Interviewer: How does an antibody grip a surface where acidic side chains, which are costly to strip of water, lie among exposed hydrophobic ones? That is the problem posed by this DUF4253 domain-containing protein from Cyanophyceae.

The target is: MNYDEAILKIRELGTNGCNYDVSTDDVLAKLDEWSLKIKFEVLEVTQDSVTIHFQTLPKDTAKFAEEIYQFCPDTVDQHFGCFDEMIESFTEADEDIPEDVYQLIEGVDFSDENYGLILLERALKIDGHVQLWWD

The starting antibody Fv is: VH: QVQLQQSGAELVRPGTSVKVSCKASGYVYPYEKMEWIKQRPGQGLEWIGVIIIQLTLMNYNEKFRVKATLTADKSSSTAYMQLSSLTSDDSAVYFCARGSFNYWGQGTLVTVSA VL: DIVMTQAAPSVPVTPGESVSISCRSSKSLVDRKGNTWLFWFLQRPGQSPQVLIYRVSNRRSGVPDRFSGSGSGTAFTLRISRVEAEDVGVYYCMQQLRSPLTFGSGTRLEIK

In silico complex, binder last:
């Protein structure tokens, strides 16, 4: 959906992350801030999520990933920070690693407690999709 | 709205295999997890495992590692679960769920009958 | 595996009254960052399960505020005040701290 449609839908649904003290106005303000410097498309809006495809990224992608994490902690805490068990299971099965998985995890130290933030940055660079979900 | 449509009920014989599908409609976040859950009649819920469709990255409950095989078709946003060497203990409703269990399929009844 | 225990298989209630449903885990559900990975689900008759509460006390959008969750570590409670007919079903707790994800055996809410 285009930006104006996304903003309208966010207002109609009252999209927020109240469990993290993120109000609807905070969501709208963040999208407005990004819209000034970043080209993106909103793919889906719910009462507690916004799914975005970033068509361009800021120069400092590590800093941008950290900004996303601070705004929506579940991008890491419930998602990319939970990949260690899945990778361990895959390795224990002794299966060839698919290309897409390899691009994401190559050289990643899963004992580093910040590995999830590294994966978020890589995912942004690979396809630019993120789901901001606060529940 | 994301909706999950599962394949229809299956009546199968012991020792055979069955494949249950779960198709997502609407947008599918590439790194989203698809969970599979078993519920035997009148009983509770068991987690079978999870797949990230876009990556074909899986994690299984060890209880089901031999019984269940999770696969996906990226182009159709469809997850599959194959159950092998079926016995009466495999008779159950099987659910798919995604979005941290926010969205559930309608369930697929598998009945294993001699 | 983390064992989730719901000691009561059913709880009777009169409409309009309050009820509490208990859940215990065999290990602490608190991660290194202080998050507690305990979830509550409702399965109404003939329906798929639905999530009610994330991480102990956080209601999913659209869940009435008469549902509340509490607890810490290994002991958790779901409280339903002013019970309505639509609240009938089986309530499950679940942990998502560690694979395999495990559910409690369920507690059926029955109207007297």
């Amino acid at each position: 959906m285009n930006y104006d449609e996304a903003i309208l839908k966010i207002r109609e649904l009252g999209t927020n992350g109240c469990n993290y003290d993120v109000s609807t106005d905070d969501v709208l303000a963040k999208l407005d801030e990004w819209s000034l410097k970043i080209k993106f498309e909103v793919l889906e809006v719910t009462q507690d999520s916004v799914t975005i495809h970033f068509q361009t990224l800021p120069k400092d992608t590590a800093k941008f990933a950290e900004e996303i994490y601070q705004f929506c902690p579940d991008t890491v805490d419930q998602h990319f920070g939970c990949f260690d068990e899945m990778i361990e299971s895959f390795t224990e099965a002794d299966e060839d690693i698919p290309e897409d998985v390899y691009q994401l995890i190559e050289g990643v130290d899963f004992s580093d407690e910040n590995y999830g933030l590294i994966l978020l940055e890589r995912a942004l660079k690979i396809d630019g999709h993120v789901q901001l979900w606060w529940d | 709205q994301v909706q999950l449509q599962q394949s229809g009920a299956e009546l199968v014989r012991p020792g055979t295999s069955v494949k249950v599908s779960c198709k997502a409609s609407g947008y599918v976040y590439p790194y989203e997890k698809m969970e599979w859950i078993k519920q035997r009649p009148g009983q509770g819920l068991e987690w079978i495992g999870v797949i990230i469709i876009q990556l074909t990255l899986m994690n299984y409950n060890e209880k089901f590692r031999v019984k269940a095989t999770l696969t996906a078709d990226k182009s159709s946003s469809t997850a599959y679960m194959q159950l092998s060497s079926l016995t009466s203990d495999d008779s159950a409703v099987y659910f798919c769920a995604r979005g941290s269990f926010n969205y559930w399929g309608q369930g697929t009844l598998v009945t294993v009958s001699a | 595996d983390i064992v989730m225990t719901q000691a009561a298989p059913s709880v009777p209630v009169t409409p309009g009254e309050s009820v509490s449903i208990s859940c215990r885990s065999s290990k602490s559900l608190v991660d290194r960052k202080g998050n507690t990975w305990l979830f509550w689900f409702l399965q109404r008759p003939g329906q798929s399960p639905q999530v009610l509460i994330y991480r102990v006390s956080n209601r999913r959008s659209g869940v009435p505020d008469r549902f509340s969750g509490s607890g810490s570590g290994t002991a958790f409670t779901l409280r339903i005040s002013r019970v309505e007919a639509e609240d009938v079903g089986v309530y499950y707790c679940m942990q998502q701290l560690r694979s395999p994800l495990t559910f409690g055996s369920g507690t059926r809410l029955e109207i007297k």

Designer: Every structure and binding outcome here is an in silico prediction, not a measurement. H: and L: mark the antibody's heavy and light chains, each numbered sequentially, and target residues carry no prefix.

Interviewer: What does H:Asn102Arg do in CDR-H3?

Designer: The asparagine only grazes Trp133. The mutant outperforms the start in silico and becomes the working design. Arginine lies against Trp133, forms a salt bridge with Asp48 and hydrogen-bonds to Gln131, so its longer reach probably helps.

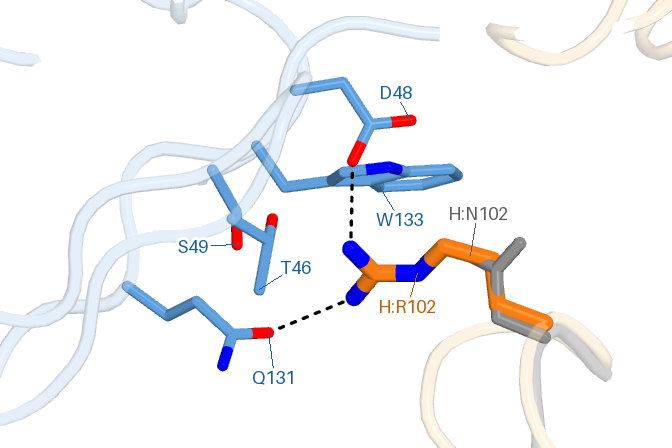
H:Asn102Arg beside Asp48, Gln131 and Trp133, with the old side chain gray, the new one orange and target residues blue. Here and below, any dashes link polar atoms that lie close in one sampled model; the description keeps to bonds found in a majority of the models.

Interviewer: And H:Leu57Phe, in CDR-H2?

Designer: Leucine sits on a hydrophobic helical patch of Phe83, Met86, Ile87 and Phe90. Phenylalanine is predicted to be damaging, so leucine stays. The ring keeps those partners and adds Val101, so the contacts alone do not explain the loss; perhaps a rigid ring fits less comfortably.

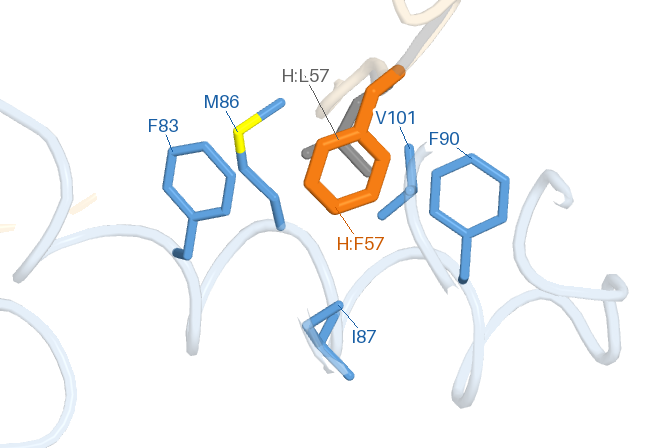
H:Leu57Phe among Phe83, Met86, Ile87, Phe90 and Val101.

Interviewer: What about H:Leu57Tyr?

Designer: Compared with leucine on that same patch, tyrosine underperforms badly in silico and is dropped. It touches only Met86 and Phe90, the antibody shifts, and H:Ile52 comes away from Phe83 and Met86. A bulky ring with a polar hydroxyl is probably hard to accommodate on this greasy surface.

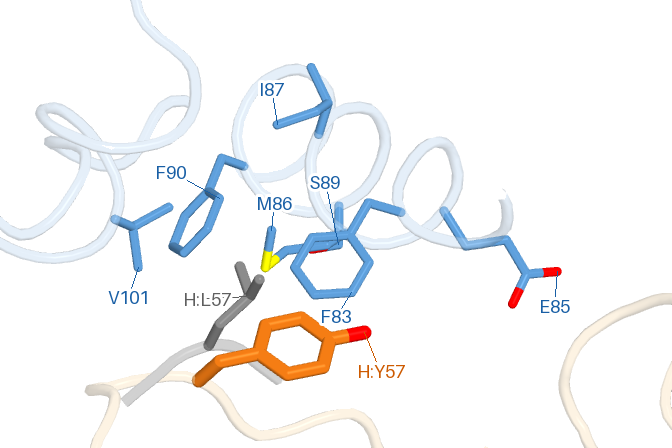
H:Leu57Tyr with Phe83, Met86, Ile87 and Phe90.

Interviewer: How does H:Lys33Leu/L:Asn58Trp/L:Arg98Lys fare?

Designer: Beforehand, H:Lys33 brushes Gln78, L:Asn58 rests on Asn19, and L:Arg98 skims Glu85. The combination is predicted to be advantageous, and all three enter the working design. H:Leu33 meets Met86, L:Trp58 covers Asn19 and Tyr20, and L:Lys98 remains marginal. H:Ser100 gains a hydrogen bond to Gln78, while H:Arg102 loses its bond to Gln131. Added nonpolar packing may explain the gain, but no single replacement can take the credit.

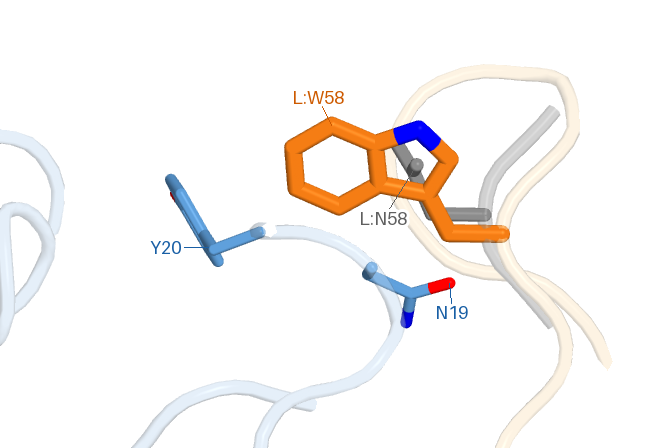
L:Asn58Trp beside Asn19 and Tyr20.

Interviewer: What happens with H:Gln54Ser?

Designer: This CDR-H2 glutamine hardly reaches Asp100. Serine is predicted to be tolerated, without a gain, so it is not kept. It is just as marginal at Asp100, suggesting that neither side chain contributes much.

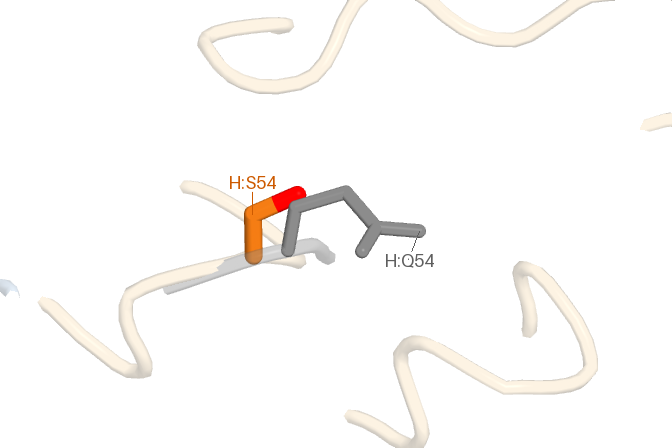
H:Gln54Ser, with no target residue near enough to draw.

Interviewer: And the combination H:Gln54Ser/H:Gly99Lys/L:Trp37Thr?

Designer: H:Gln54 grazes Asp100, H:Gly99 has no stable partner, and L:Trp37 leans on Asp77 and Gln78. The mutant comes out level in silico and is not adopted. Lysine reaches Trp133 from CDR-H3, while threonine in CDR-L1 loses touch with the target. Gains and losses may cancel, or each may be small.

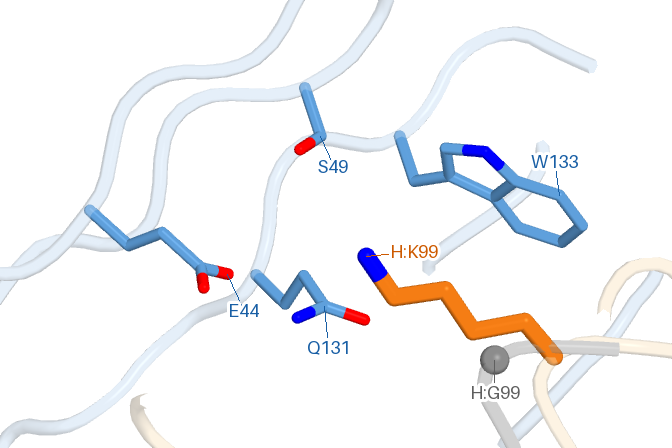
H:Gly99Lys near Glu44, Ser49, Gln131 and Trp133.

Interviewer: What of H:Ser100His/L:Trp37Tyr/L:Trp58Asp?

Designer: H:Ser100 bonds to Gln78 and touches Trp133, L:Trp37 lies on Asp77 and Gln78, and L:Trp58 covers Asn19 and Tyr20. The set is predicted to be tolerated, and the working design stands. Histidine contacts His79 and Trp133, tyrosine hydrogen-bonds to the Asp77 backbone, and aspartate keeps only Asn19. This looks like an even trade, though the individual effects cannot be separated.

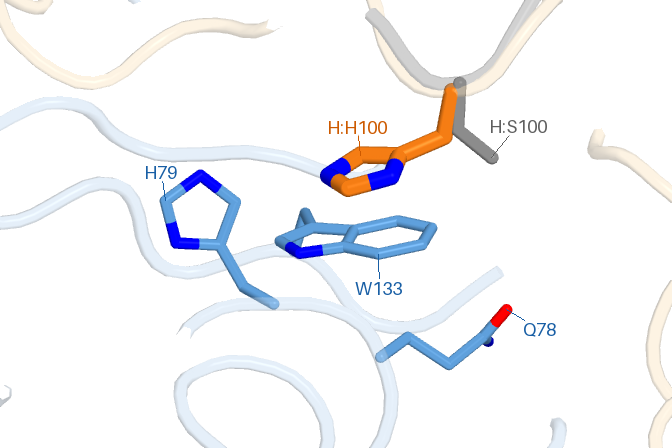
H:Ser100His with Gln78, His79 and Trp133.

Interviewer: How about H:Tyr29Phe/H:Leu57Met/L:Trp37Gln?

Designer: H:Tyr29 nestles against His79, His129, Val130 and Gln131, H:Leu57 against Phe83, Met86 and Ile87, and L:Trp37 against Asp77 and Gln78. Predicted binding is essentially unchanged, so none is retained. Phenylalanine preserves the tyrosine's contacts, methionine preserves the leucine's and adds Phe90, and glutamine finds no lasting partner. The H:Tyr29 hydroxyl seems dispensable, and flexible methionine may fit where rings struggle, although neither replacement is isolated here.

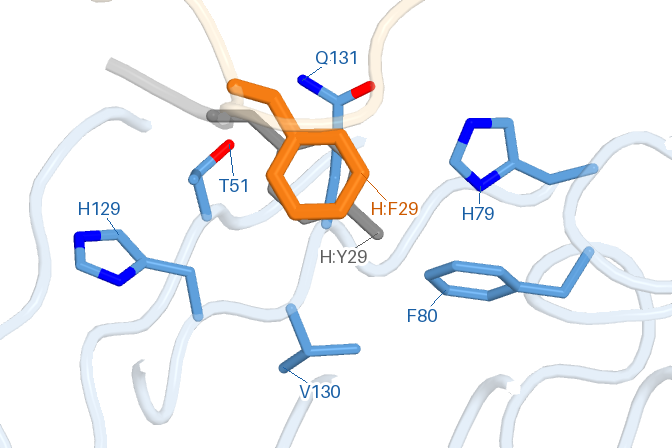
H:Tyr29Phe among His79, His129, Val130 and Gln131.

Interviewer: What does L:Arg55Trp do in CDR-L2?

Designer: Arginine makes a salt bridge with Asp74 and a hydrogen bond to Tyr20. This mutant underperforms in silico, so arginine remains. Tryptophan settles against Gln78 and gives up both polar interactions, which its packing apparently cannot repay.

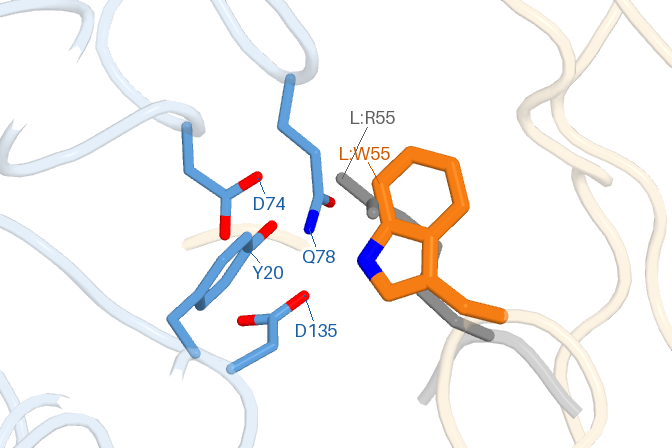
L:Arg55Trp near Tyr20, Asp74 and Gln78.

Interviewer: And H:Ile53Pro?

Designer: This CDR-H2 isoleucine has no consistent contact with the target. Proline is predicted to be neutral and is not carried forward. It makes no steady contact either, and the loop seems to accept its restricted backbone.

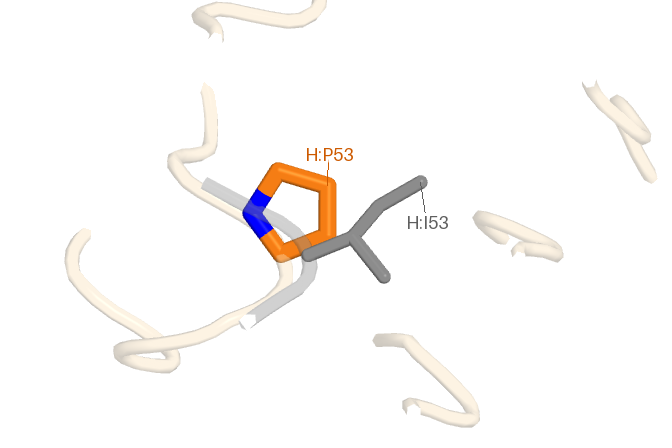
H:Ile53Pro, with no target residue within drawing distance.

Interviewer: What happens with H:Arg102Tyr?

Designer: Arginine pairs with Asp48 and lies against Trp133. Tyrosine roughly matches it in silico, and arginine stays. The ring keeps the Trp133 contact without the salt bridge. Since the original asparagine scarcely reaches Trp133, covering that ring may matter more than supplying a charge.

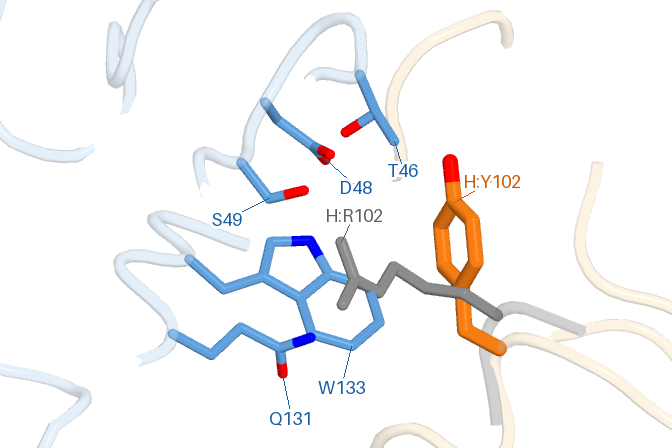
H:Arg102Tyr beside Asp48, Gln131 and Trp133.

Interviewer: How does H:Gly26Val fare in CDR-H1?

Designer: Glycine only brushes Glu44. The replacement is predicted to be tolerated but is not kept. Valine makes fuller contact with Glu44, though a nonpolar group against an acidic residue probably offers little.

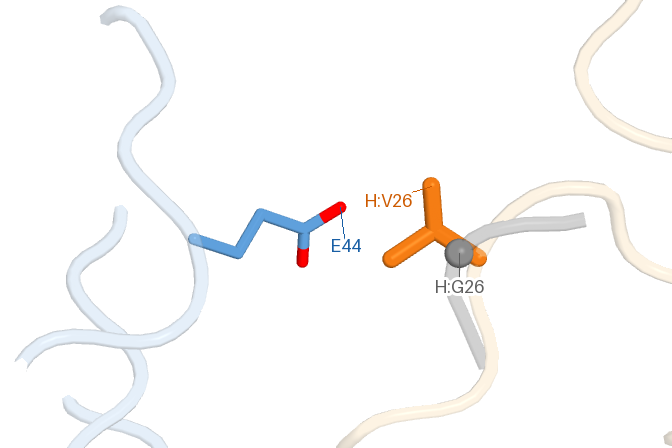
H:Gly26Val beside Glu44.

Interviewer: And H:Tyr31Ile, in the same loop?

Designer: Tyrosine fits against Phe80, Ala123 and Asp127, hydrogen-bonds to Asp127, and has a backbone hydrogen bond with His79. Isoleucine is predicted to be severely damaging and is discarded. The mutant cannot be placed reliably on the target, so its contacts are unknown. A shorter, branched side chain presumably replaces neither the ring's packing nor the hydroxyl's bond.

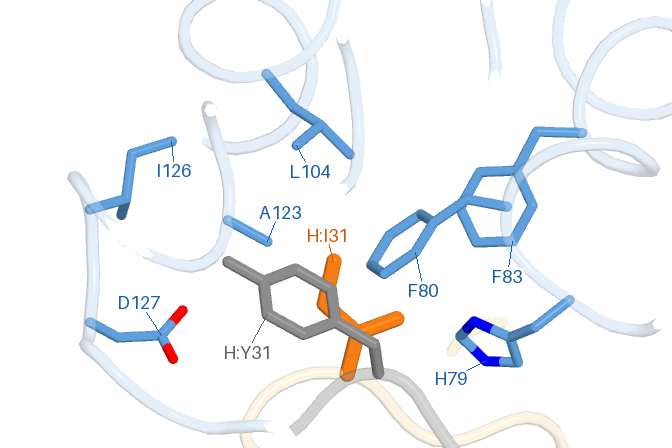
H:Tyr31Ile laid onto the earlier design's pose, with His79, Phe80, Ala123 and Asp127.

Interviewer: What about L:Ser61Tyr?

Designer: This CDR-L2 serine touches Gln47 and bonds to Asp135 through its backbone. The prediction hardly moves, so serine remains. Tyrosine retains Gln47 but loses the Asp135 bond, and its extra bulk seems to find nothing useful.

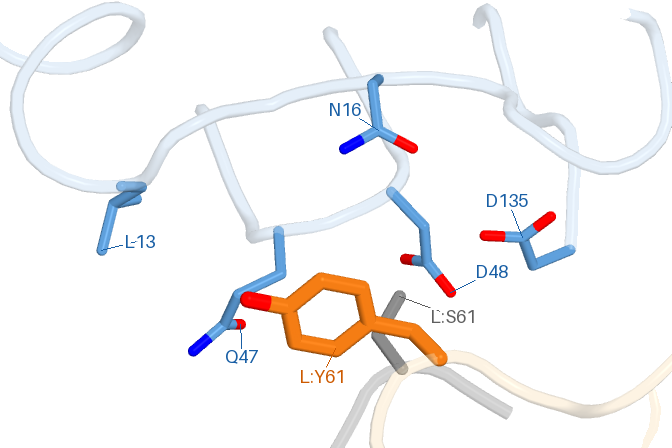
L:Ser61Tyr near Gln47, Asp48 and Asp135.

Interviewer: What does L:Tyr54Lys do?

Designer: This framework tyrosine rests on Asp135. Lysine is predicted to be tolerated, leaving the working design as it is. It adds a salt bridge to Asp135, while H:Asn59 loses its bond to Ser89. The cost of desolvating the charges may offset their attraction.

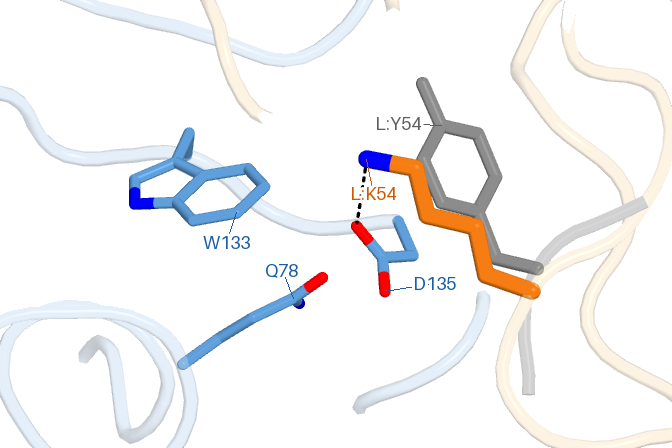
L:Tyr54Lys with Gln78, Trp133 and Asp135.

Interviewer: And L:Asn35Tyr, in CDR-L1?

Designer: Asparagine just skims Asp77. The mutant outperforms the working design in silico and replaces it. Tyrosine both lies against Asp77 and hydrogen-bonds to it. Nearby, L:Trp37 gains Cys82, and L:Tyr54 and L:Arg55 gain Gln78. The longer side chain probably closes a gap and helps seat the light chain.

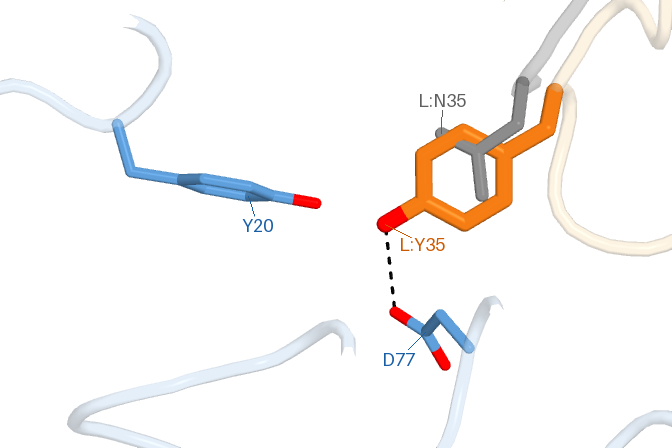
L:Asn35Tyr beside Tyr20 and Asp77.

Interviewer: Which design is best overall?

Designer: The one carrying H:Lys33Leu/H:Asn102Arg/L:Asn35Tyr/L:Asn58Trp/L:Arg98Lys, which far outperforms the start in silico and has a confidently predicted interface.

Its sequence is: VH: QVQLQQSGAELVRPGTSVKVSCKASGYVYPYELMEWIKQRPGQGLEWIGVIIIQLTLMNYNEKFRVKATLTADKSSSTAYMQLSSLTSDDSAVYFCARGSFRYWGQGTLVTVSA VL: DIVMTQAAPSVPVTPGESVSISCRSSKSLVDRKGYTWLFWFLQRPGQSPQVLIYRVSWRRSGVPDRFSGSGSGTAFTLRISRVEAEDVGVYYCMQQLKSPLTFGSGTRLEIK

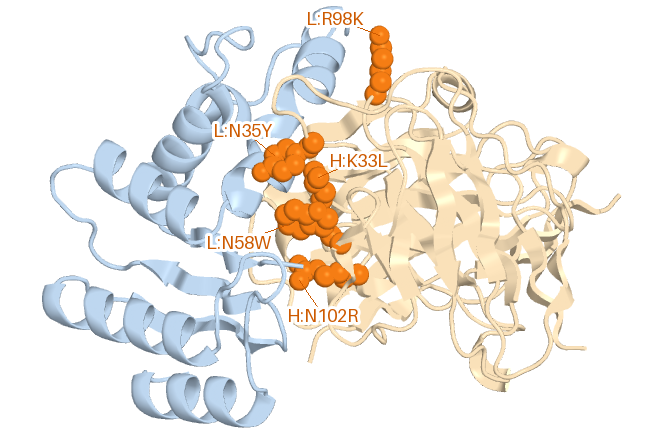
The whole final complex, with the target pale blue, the binder pale orange and side chains that differ from the start as orange spheres.

Interviewer: So what does this target want from a binder?

Designer: The predictions favor H:Tyr31 against Phe80 and Asp127, an aliphatic side chain like H:Leu57 on the patch around Met86, and L:Arg55 paired with Asp74 and Tyr20. They reward filling out marginal contacts, with H:Arg102 or H:Tyr102 over Trp133 and L:Tyr35 at Asp77. H:Leu33 and L:Trp58 are supported only as part of a combination.

They argue against rings in place of H:Leu57, and against trading the polar bonds of H:Tyr31 or L:Arg55 for hydrophobic contact alone. Extra bulk near Glu44 or Gln47, or a new salt bridge to Asp135, brings no predicted gain, so an added contact is not enough by itself.